# Side-chain replacements in a minibinder against a dienelactone hydrolase domain-containing protein

The starting design was a 78-residue minibinder that laid two helices and some loop residues against its target, a dienelactone hydrolase domain-containing protein.

Target sequence: MSGDLIVPDAAQGIVLFAHGSGSSRHSPRNRYVAGALNENGLGTLLFDLLTPEEEADRANVFDIPLLAGRLLERTAWVREQPGTKGLPVGYFGASTGAAAALWAAAEPDNPVAAIVSRGGRPDLAGDRLAAVRAPTLLVVGGRDPVVVGLNEEARRRLRADSRITVVPGATHLFEEPGALEAVAGHARDWFSTHFSGPREPM

Starting binder: MPSPKMEIEFTFRGETITVVVEDSELTVRTSAGETSNPSDLSPELREEIKRQAFAAAHDNGGDEDLWDLAILADANLQ

In silico complex, binder last:
């Protein structure tokens, strides 16, 4: 099982990253967020959802059940590793990866403690949104109105505790000064809060 | 300091189409003029724009910004 796993001493939980299309475990944006989480006592796992060959096919890139299946495999793996066994699991998803995270979290046998979406397409999770139980934070850029609207619509379909947080001045790429730092701070706070909460029913 | 952008040009049913994705906005120029409103475009043209945006991102070897802009184009053309 290949991937970049970092588990700080006494980690509060572990966050698996569902990267966006055309991205990988090497995403600079995801690595930045993961590093910020690591500095605050949260474990992280970055891995590839698709091979480069698979990503050449647009149908695979939008195949949310496929992407979610890959995330579910890595979730099962993490739950068996000596260093991460027993830790709460959370998901951080970007773009199409946010839909994959929501889809995977909707599986009855996959209890996750929290989900964060950055500039995501949660709408692509479709009817599975109503089955998500994990608390979900949707981080969107204030200068990204189409995506804001899609995230507002998805939030109305979520039954779990959910919130939209707008990063002022940020576009879809979160490249503006301070934007990605704000994402990382929001993600840290959300995961830390929900990794400390009551255990979910099994 | 300029924001990354995707700009593509292609022929659709004998007409030159230009698409720009920048600042979280999609703009399409056809023979009828320029629009950012997807309802000004036929369903067939919207699907072709999505396909062309995806191909452009793929042809640039996994540029994360271009892939995110292709997904944004998909969102705009729903």
């Amino acid at each position: 099982m290949s991937g970049d796993l970092i588990v700080p001493d006494a980690a509060q939980g572990i966050v698996l990253f569902a990267h966006g299309s055309g991205s990988s475990r090497h995403s600079p944006r995801n690595r930045y967020v993961a590093g910020a989480l690591n500095e605050n006592g949260l474990g992280t796992l970055l891995f590839d959802l698709l091979t480069p060959e698979e990503e050449a096919d647009r149908a695979n890139v939008f195949d949310i059940p496929l992407l979610a299946g890959r995330l579910l495999e890595r979730t099962a793996w993490v739950r068996e590793q000596p260093g991460t066994k027993g830790l709460p699991v959370g998901y951080f998803g970007a773009s199409t990866g946010a839909a994959a995270a929501l889809w995977a979290a909707a599986e009855p046998d996959n209890p996750v403690a929290a989900i964060v979406s950055r500039g995501g397409r949660p709408d692509l999770a479709g009817d599975r949104l109503a089955a998500v139980r994990a608390p979900t934070l949707l981080v969107v850029g204030g200068r990204d109105p189409v995506v804001v609207g899609l995230n507002e619509e998805a939030r109305r379909r979520l039954r779990a505790d959910s919130r939209i947080t707008v990063v002022p001045g940020a576009t879809h790429l979160f490249e503006e000064p301070g934007a990605l730092e704000a994402v990382a701070g929001h993600a840290r706070d959300w995961f830390s809060t929900h990794f400390s909460g009551p255990r979910e029913p099994m | 300091m300029p924001s990354p952008k995707m700009e593509i040009e292609f022929t659709f049913r004998g007409e030159t189409i230009t698409v720009v994705v920048e600042d979280s906005e999609l703009t399409v120029r056809t023979s009828a003029g320029e629009t950012s409103n997807p309802s000004d475009l036929s369903p067939e043209l919207r699907e072709e724009i999505k396909r062309q945006a995806f191909a452009a991102a793929h042809d640039n070897g996994g540029d994360e910004d271009l892939w995110d802009l292709a997904i944004l184009a998909d969102a705009n053309l729903q």

All structures and binding outcomes here were predicted, and none was measured.

The binder's second helix made most of the contacts. Its Glu64, Asp65 and Asp68 formed salt bridges with target Arg29, and its Asp74 with target Arg58 and Arg121, while Trp67, Leu69, Ile71 and Leu72 supplied nonpolar surface. From the first helix, Phe54 lay against target Ala56, Asp57, Arg58 and Val61. In a binder loop, Asp23 paired with target Arg143, and Ser24 hydrogen-bonded to the target backbone.

1. The binder with Ser3Lys/Phe54Trp/Asp65His was predicted to bind far less avidly than the starting design. It could not be placed reliably on the target, so its new contacts are unknown. Histidine gave up the charge with which Asp65 engaged target Arg29, and tryptophan may have fitted poorly where Phe54 had been.

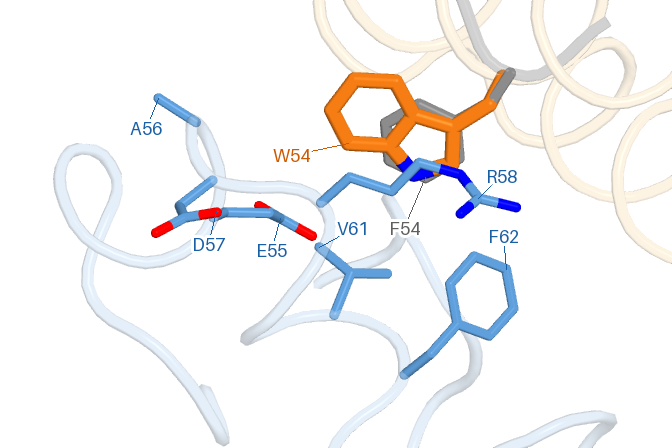
Phe54Trp beside target Ala56, Asp57, Arg58 and Val61, with the old side chain gray, the new one orange and target residues blue. Here and below, any dashes link polar atoms that lie close in one sampled model; the description keeps to bonds found in a majority of the models.

2. With Phe54Glu/Ile71Phe, the modelled complex weakened greatly, and no dependable arrangement emerged. Glutamate put a charge where an aromatic ring had met target Val61, while phenylalanine needed more room than Ile71 had taken beside target Phe62 and Thr96. Either could have been responsible.

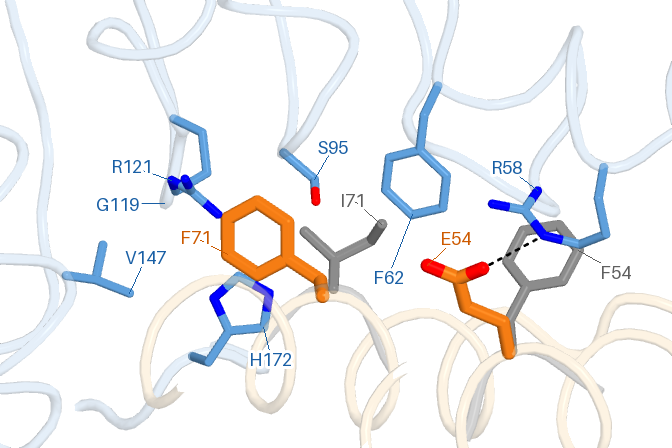
Ile71Phe and Phe54Glu with target Arg58, Phe62, Ser95 and Arg121.

3. Ser3Lys/Ile71Phe sharply weakened predicted binding, again leaving the binder's position uncertain. Ser3 had only grazed target Glu175, whereas Ile71 had nestled among target Ser21, Phe62, Thr96 and Arg121. That makes the ring at 71 the likelier cause, although it was never tested alone.

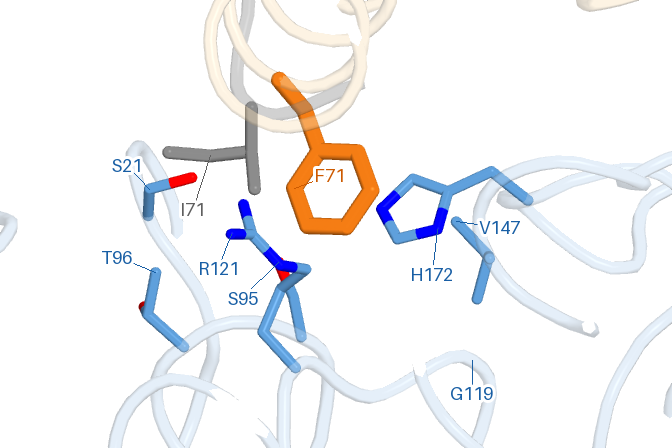
Ile71Phe among target Ser21, Ser95, Thr96, Arg121 and His172.

4. The Asp65Val/Ala75Gln variant was expected to hold the target much less tightly than the starting design, and it found no convincing fit. Valine could not keep the salt bridge to target Arg29, and glutamine may have been too long for the spot where alanine met target Arg121.

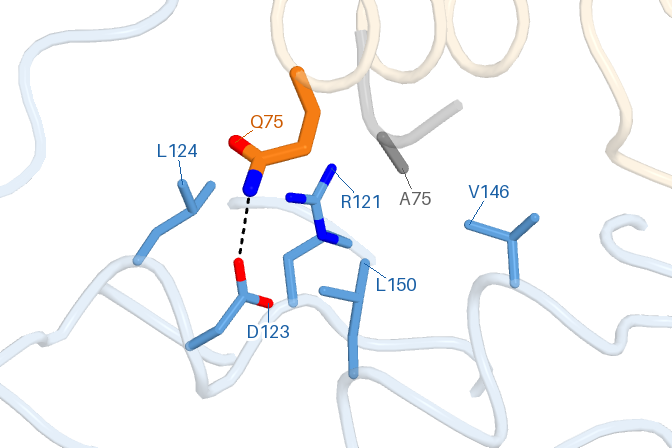
Ala75Gln near target Arg121, Asp123 and Val146.

5. Owing to Lys50Ile/Glu64Arg/Ile71Met, the computed complex became far weaker, with no trustworthy geometry. Lys50 had made little contact, but Glu64 had hydrogen-bonded to target Ser23 and Ser27 and paired with target Arg29, which an arginine would probably repel. Flexible methionine may also have filled the Ile71 site less well.

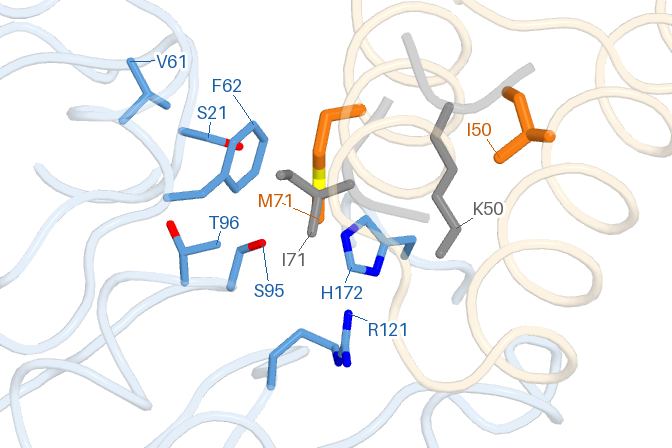
Ile71Met and Lys50Ile with target Val61, Phe62, Thr96 and Arg121.

6. Pro4Lys/Ile71Ser greatly reduced predicted binding, and the docking was unresolved. Pro4 had rested on target Leu173 and Glu175, and Ile71 against target Phe62 and Thr96. Exchanging both for polar side chains plausibly cost nonpolar contact at two separate places.

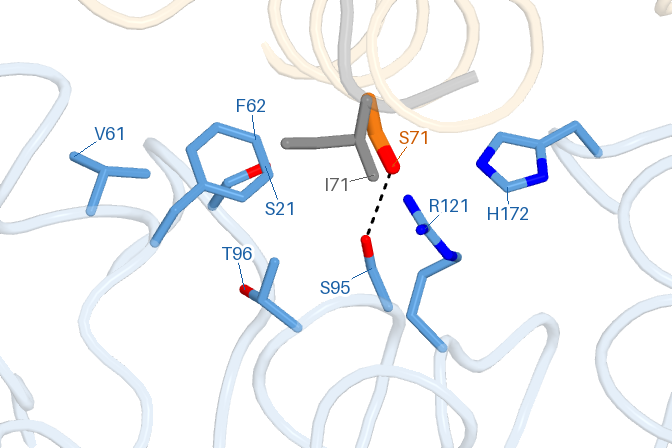
Ile71Ser facing target Ser21, Phe62, Thr96 and Arg121.

7. The binder carrying Phe54Trp/Asp74Phe was predicted to bind far more weakly than the starting design and had no well-defined placement. Phenylalanine might have suited target Phe62, but it could not replace the salt bridges from Asp74 to target Arg58 and Arg121. The larger ring at 54 may have added to the loss.

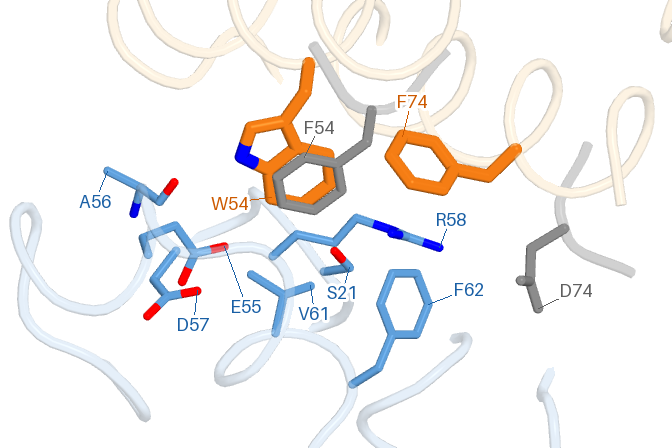
Phe54Trp and Asp74Phe beside target Ala56, Arg58, Val61 and Phe62.

8. With Arg51Asp/Gly62Asp, the modelled complex strengthened. Arg51 had made no lasting contact, whereas Asp51 formed a salt bridge with target Arg58. Gly62 had brushed target Gly22, and Asp62 found no regular partner, so the charge reversal at 51 is the more plausible contributor, though it was not isolated. Elsewhere, binder Glu64 gained contact with target Pro28 and the Arg29 backbone, and binder Asp68 paired with target Arg118. This became the best design so far, and both replacements were carried forward.

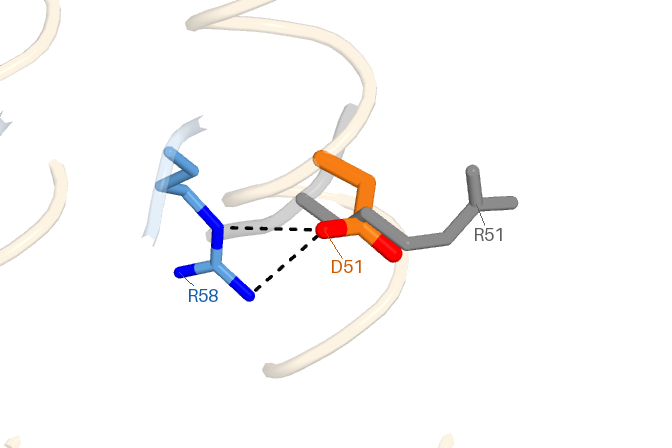
Arg51Asp and target Arg58.

9. Glu47Arg/Asn76Glu weakened predicted binding severely relative to the new best design. Glu47 had paired with target Arg58, and arginine lost that bridge, while binder Phe54 also lost contact with target Arg58. Glu76 lay more fully against target Val146 than asparagine had, but a carboxylate is probably a poor partner for valine.

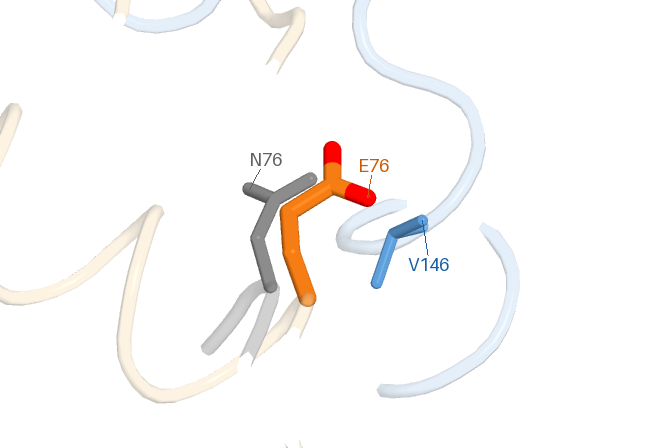
Asn76Glu next to target Val146.

10. The Trp67Phe/Asp74Trp/Ala75Tyr variant was expected to bind much less avidly than the best design so far, and it could not be positioned with confidence. It shrank the ring that had covered target Ser21, Gly22 and Glu55. It also put two bulky aromatics where an acid and a methyl group had met target Arg121, perhaps crowding that residue.

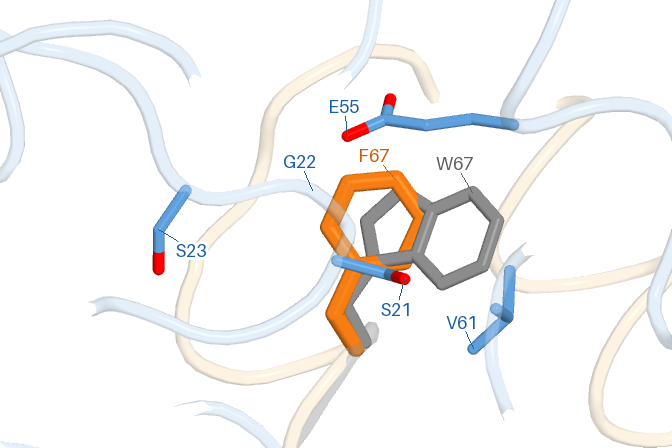
Trp67Phe, laid onto the earlier design's pose, near target Ser21, Gly22 and Glu55.

11. Owing to Asp23Arg/Leu72Gln/Asp74Tyr, the computed complex weakened greatly and had no reliable orientation. Tyrosine removed the charge that paired with target Arg121, and glutamine replaced the leucine resting on target His172. Asp23 had only skimmed target Arg143 and Thr171, but arginine there may have brought like charges together.

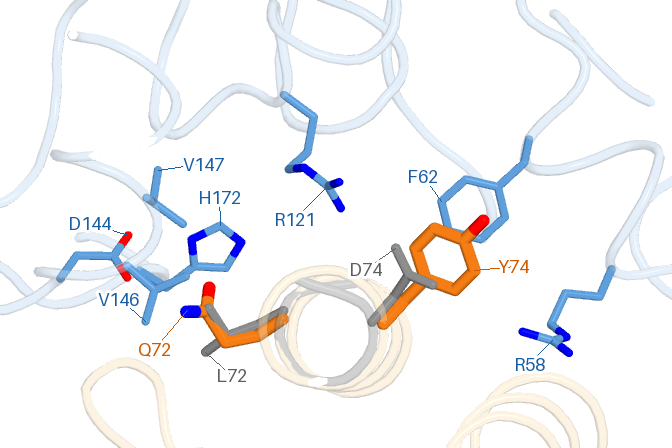
Asp74Tyr and Leu72Gln, laid onto the earlier design's pose, with target Phe62, Arg121 and His172.

12. Asp23Pro/Ser24Asp/Asp74Leu lowered predicted binding steeply. Pro23 settled against target Thr171 and Leu173, and Asp24 paired with target Arg143, but the serine's hydrogen bonds to the backbone of target Arg143 and His172 disappeared. Leu74 still met target Phe62 without bridging to Arg121, and binder Asp68 lost target Arg118. The new contacts apparently did not repay these losses.

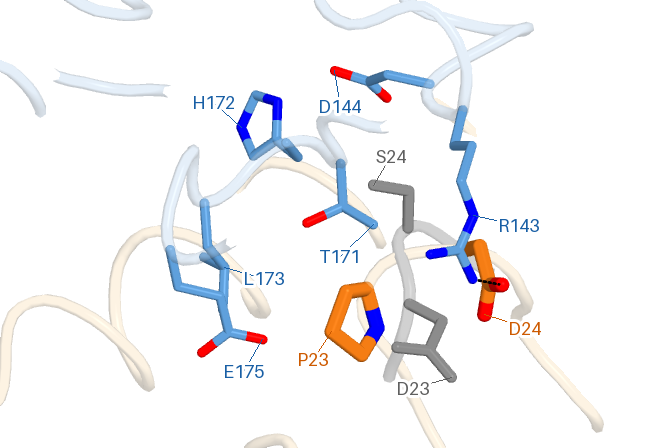
Ser24Asp and Asp23Pro alongside target Arg143, Thr171, His172 and Leu173.

13. The binder with Glu64Ile/Asp74Gln was predicted to bind less avidly than the best design so far, though the drop was smaller than the earlier ones. Ile64 touched target His172 in place of the glutamate's polar network with target Ser23, Ser27 and Arg29. Gln74 lost the bridge to target Arg121 but stayed against Phe62 and hydrogen-bonded to target Arg58, which may have softened the cost.

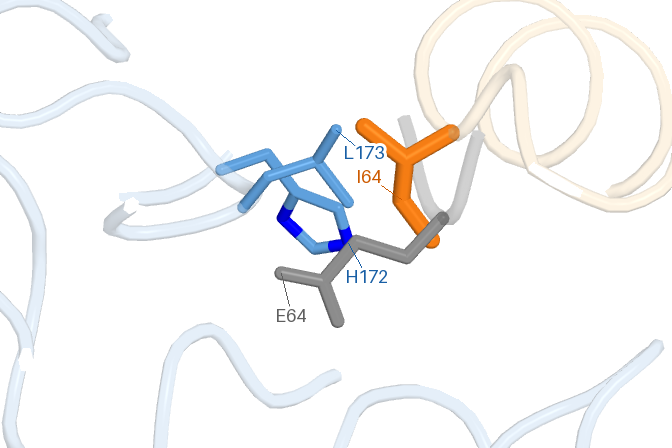
Glu64Ile near target His172 and Leu173, with the old binder laid onto the new pose.

14. With Glu64Ile/Ile71Trp/Leu72Gln, the modelled complex became much weaker. Trp71 reached target Ser95, Arg121 and His172 instead of Phe62 and Thr96, and Gln72 traded target His172 for a hydrogen bond to Asp144. Ile64 scarcely reached target Arg29, binder Asp65 and Leu69 left target Leu173, and the bridge to target Arg118 broke, suggesting a less well-seated helix.

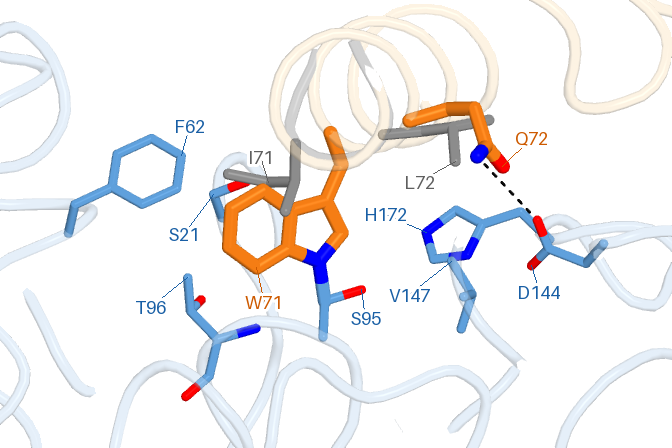
Ile71Trp and Leu72Gln among target Phe62, Ser95, Asp144 and His172.

15. Glu64His/Asp68Ser cut predicted binding heavily. His64 turned to target Leu173 and Glu175, and Ser68 made only glancing contact with target His172. Both acids' bridges to target Arg29 were gone, along with the one to Arg118, probably leaving this basic patch poorly compensated.

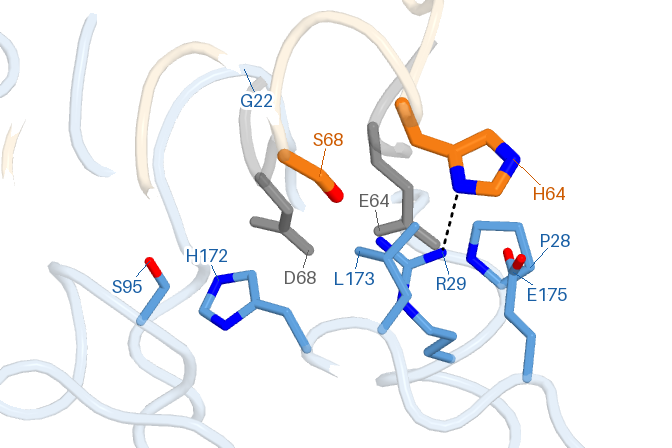
Glu64His and Asp68Ser with target Arg29, His172, Leu173 and Glu175.

16. The His58Arg/Asp63Asn/Asn76Leu variant was expected to bind far more avidly than the best design so far, and all three replacements were kept. Leu76 sat against target Val146, which asparagine had hardly reached, making a sensible hydrophobic match. Binder Arg58 touched target Ala56 as histidine had, and neither residue at 63 engaged the target consistently. These modest changes do not explain the size of the gain, and no single replacement can be credited.

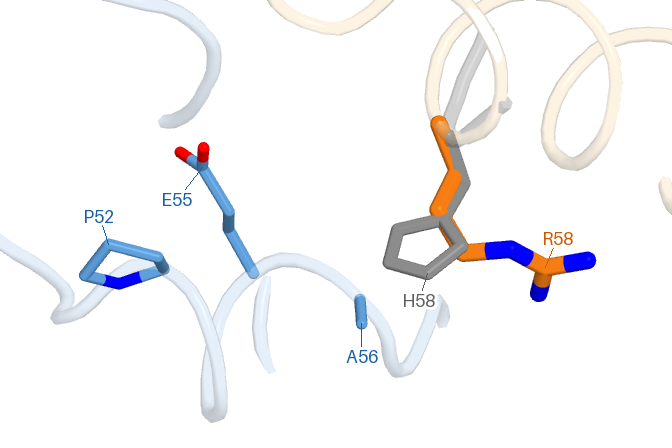
His58Arg on the binder beside target Pro52, Glu55 and Ala56.

17. Owing to Asp51Ala/Phe54Trp/Asp74Gln, the computed complex was far weaker than that of variant 16, and the binder had no credible placement. The acids that paired with target Arg58 and Arg121 were both removed, and the ring at 54 was enlarged. Lost charge pairing and crowding are both possible causes.

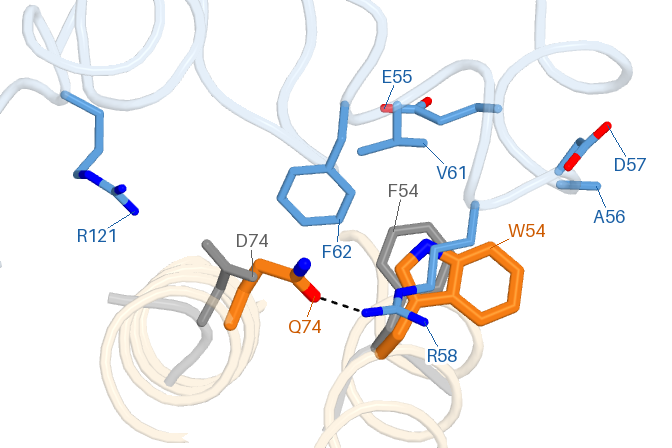
Phe54Trp and Asp74Gln with target Ala56, Arg58, Val61, Phe62 and Arg121.

The best design overall was variant 16, which carried Arg51Asp/His58Arg/Gly62Asp/Asp63Asn/Asn76Leu and was predicted to bind far better than the start, with a confidently modelled interface.

Final binder: MPSPKMEIEFTFRGETITVVVEDSELTVRTSAGETSNPSDLSPELREEIKDQAFAAARDNGDNEDLWDLAILADALLQ

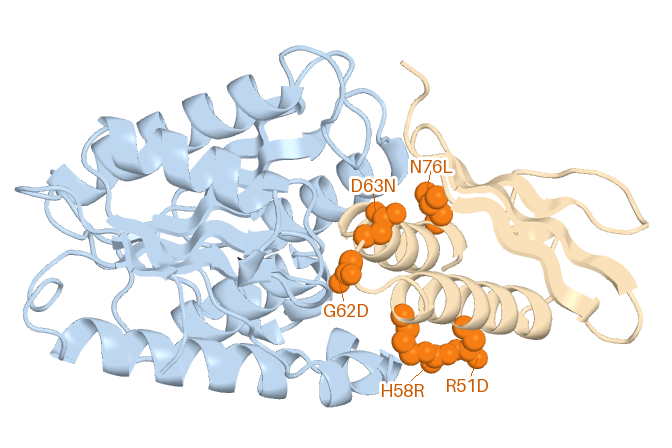
The whole final complex, with the target pale blue, the binder pale orange and side chains that differ from the start as orange spheres.

The predictions favor a binder that meets this target's arginines with acids: Glu64, Asp65 and Asp68 for target Arg29, Asp68 also for target Arg118, Asp74 for target Arg121, and Glu47 and Asp51 for target Arg58. Between these they favor fitted nonpolar side chains, with Phe54 at target Val61, Trp67 over target Ser21 and Gly22, Ile71 at target Phe62 and Thr96, a small Ala75, and leucines at 69, 72 and 76 against target Leu173, His172 and Val146. Binder Ser24 adds hydrogen bonds to the target backbone.

They disfavor neutralizing or reversing those acids, adding bulk at binder positions 54, 71 or 75, and making 54, 71 or 72 polar. Because every variant combined replacements, these preferences for individual positions remain inferences.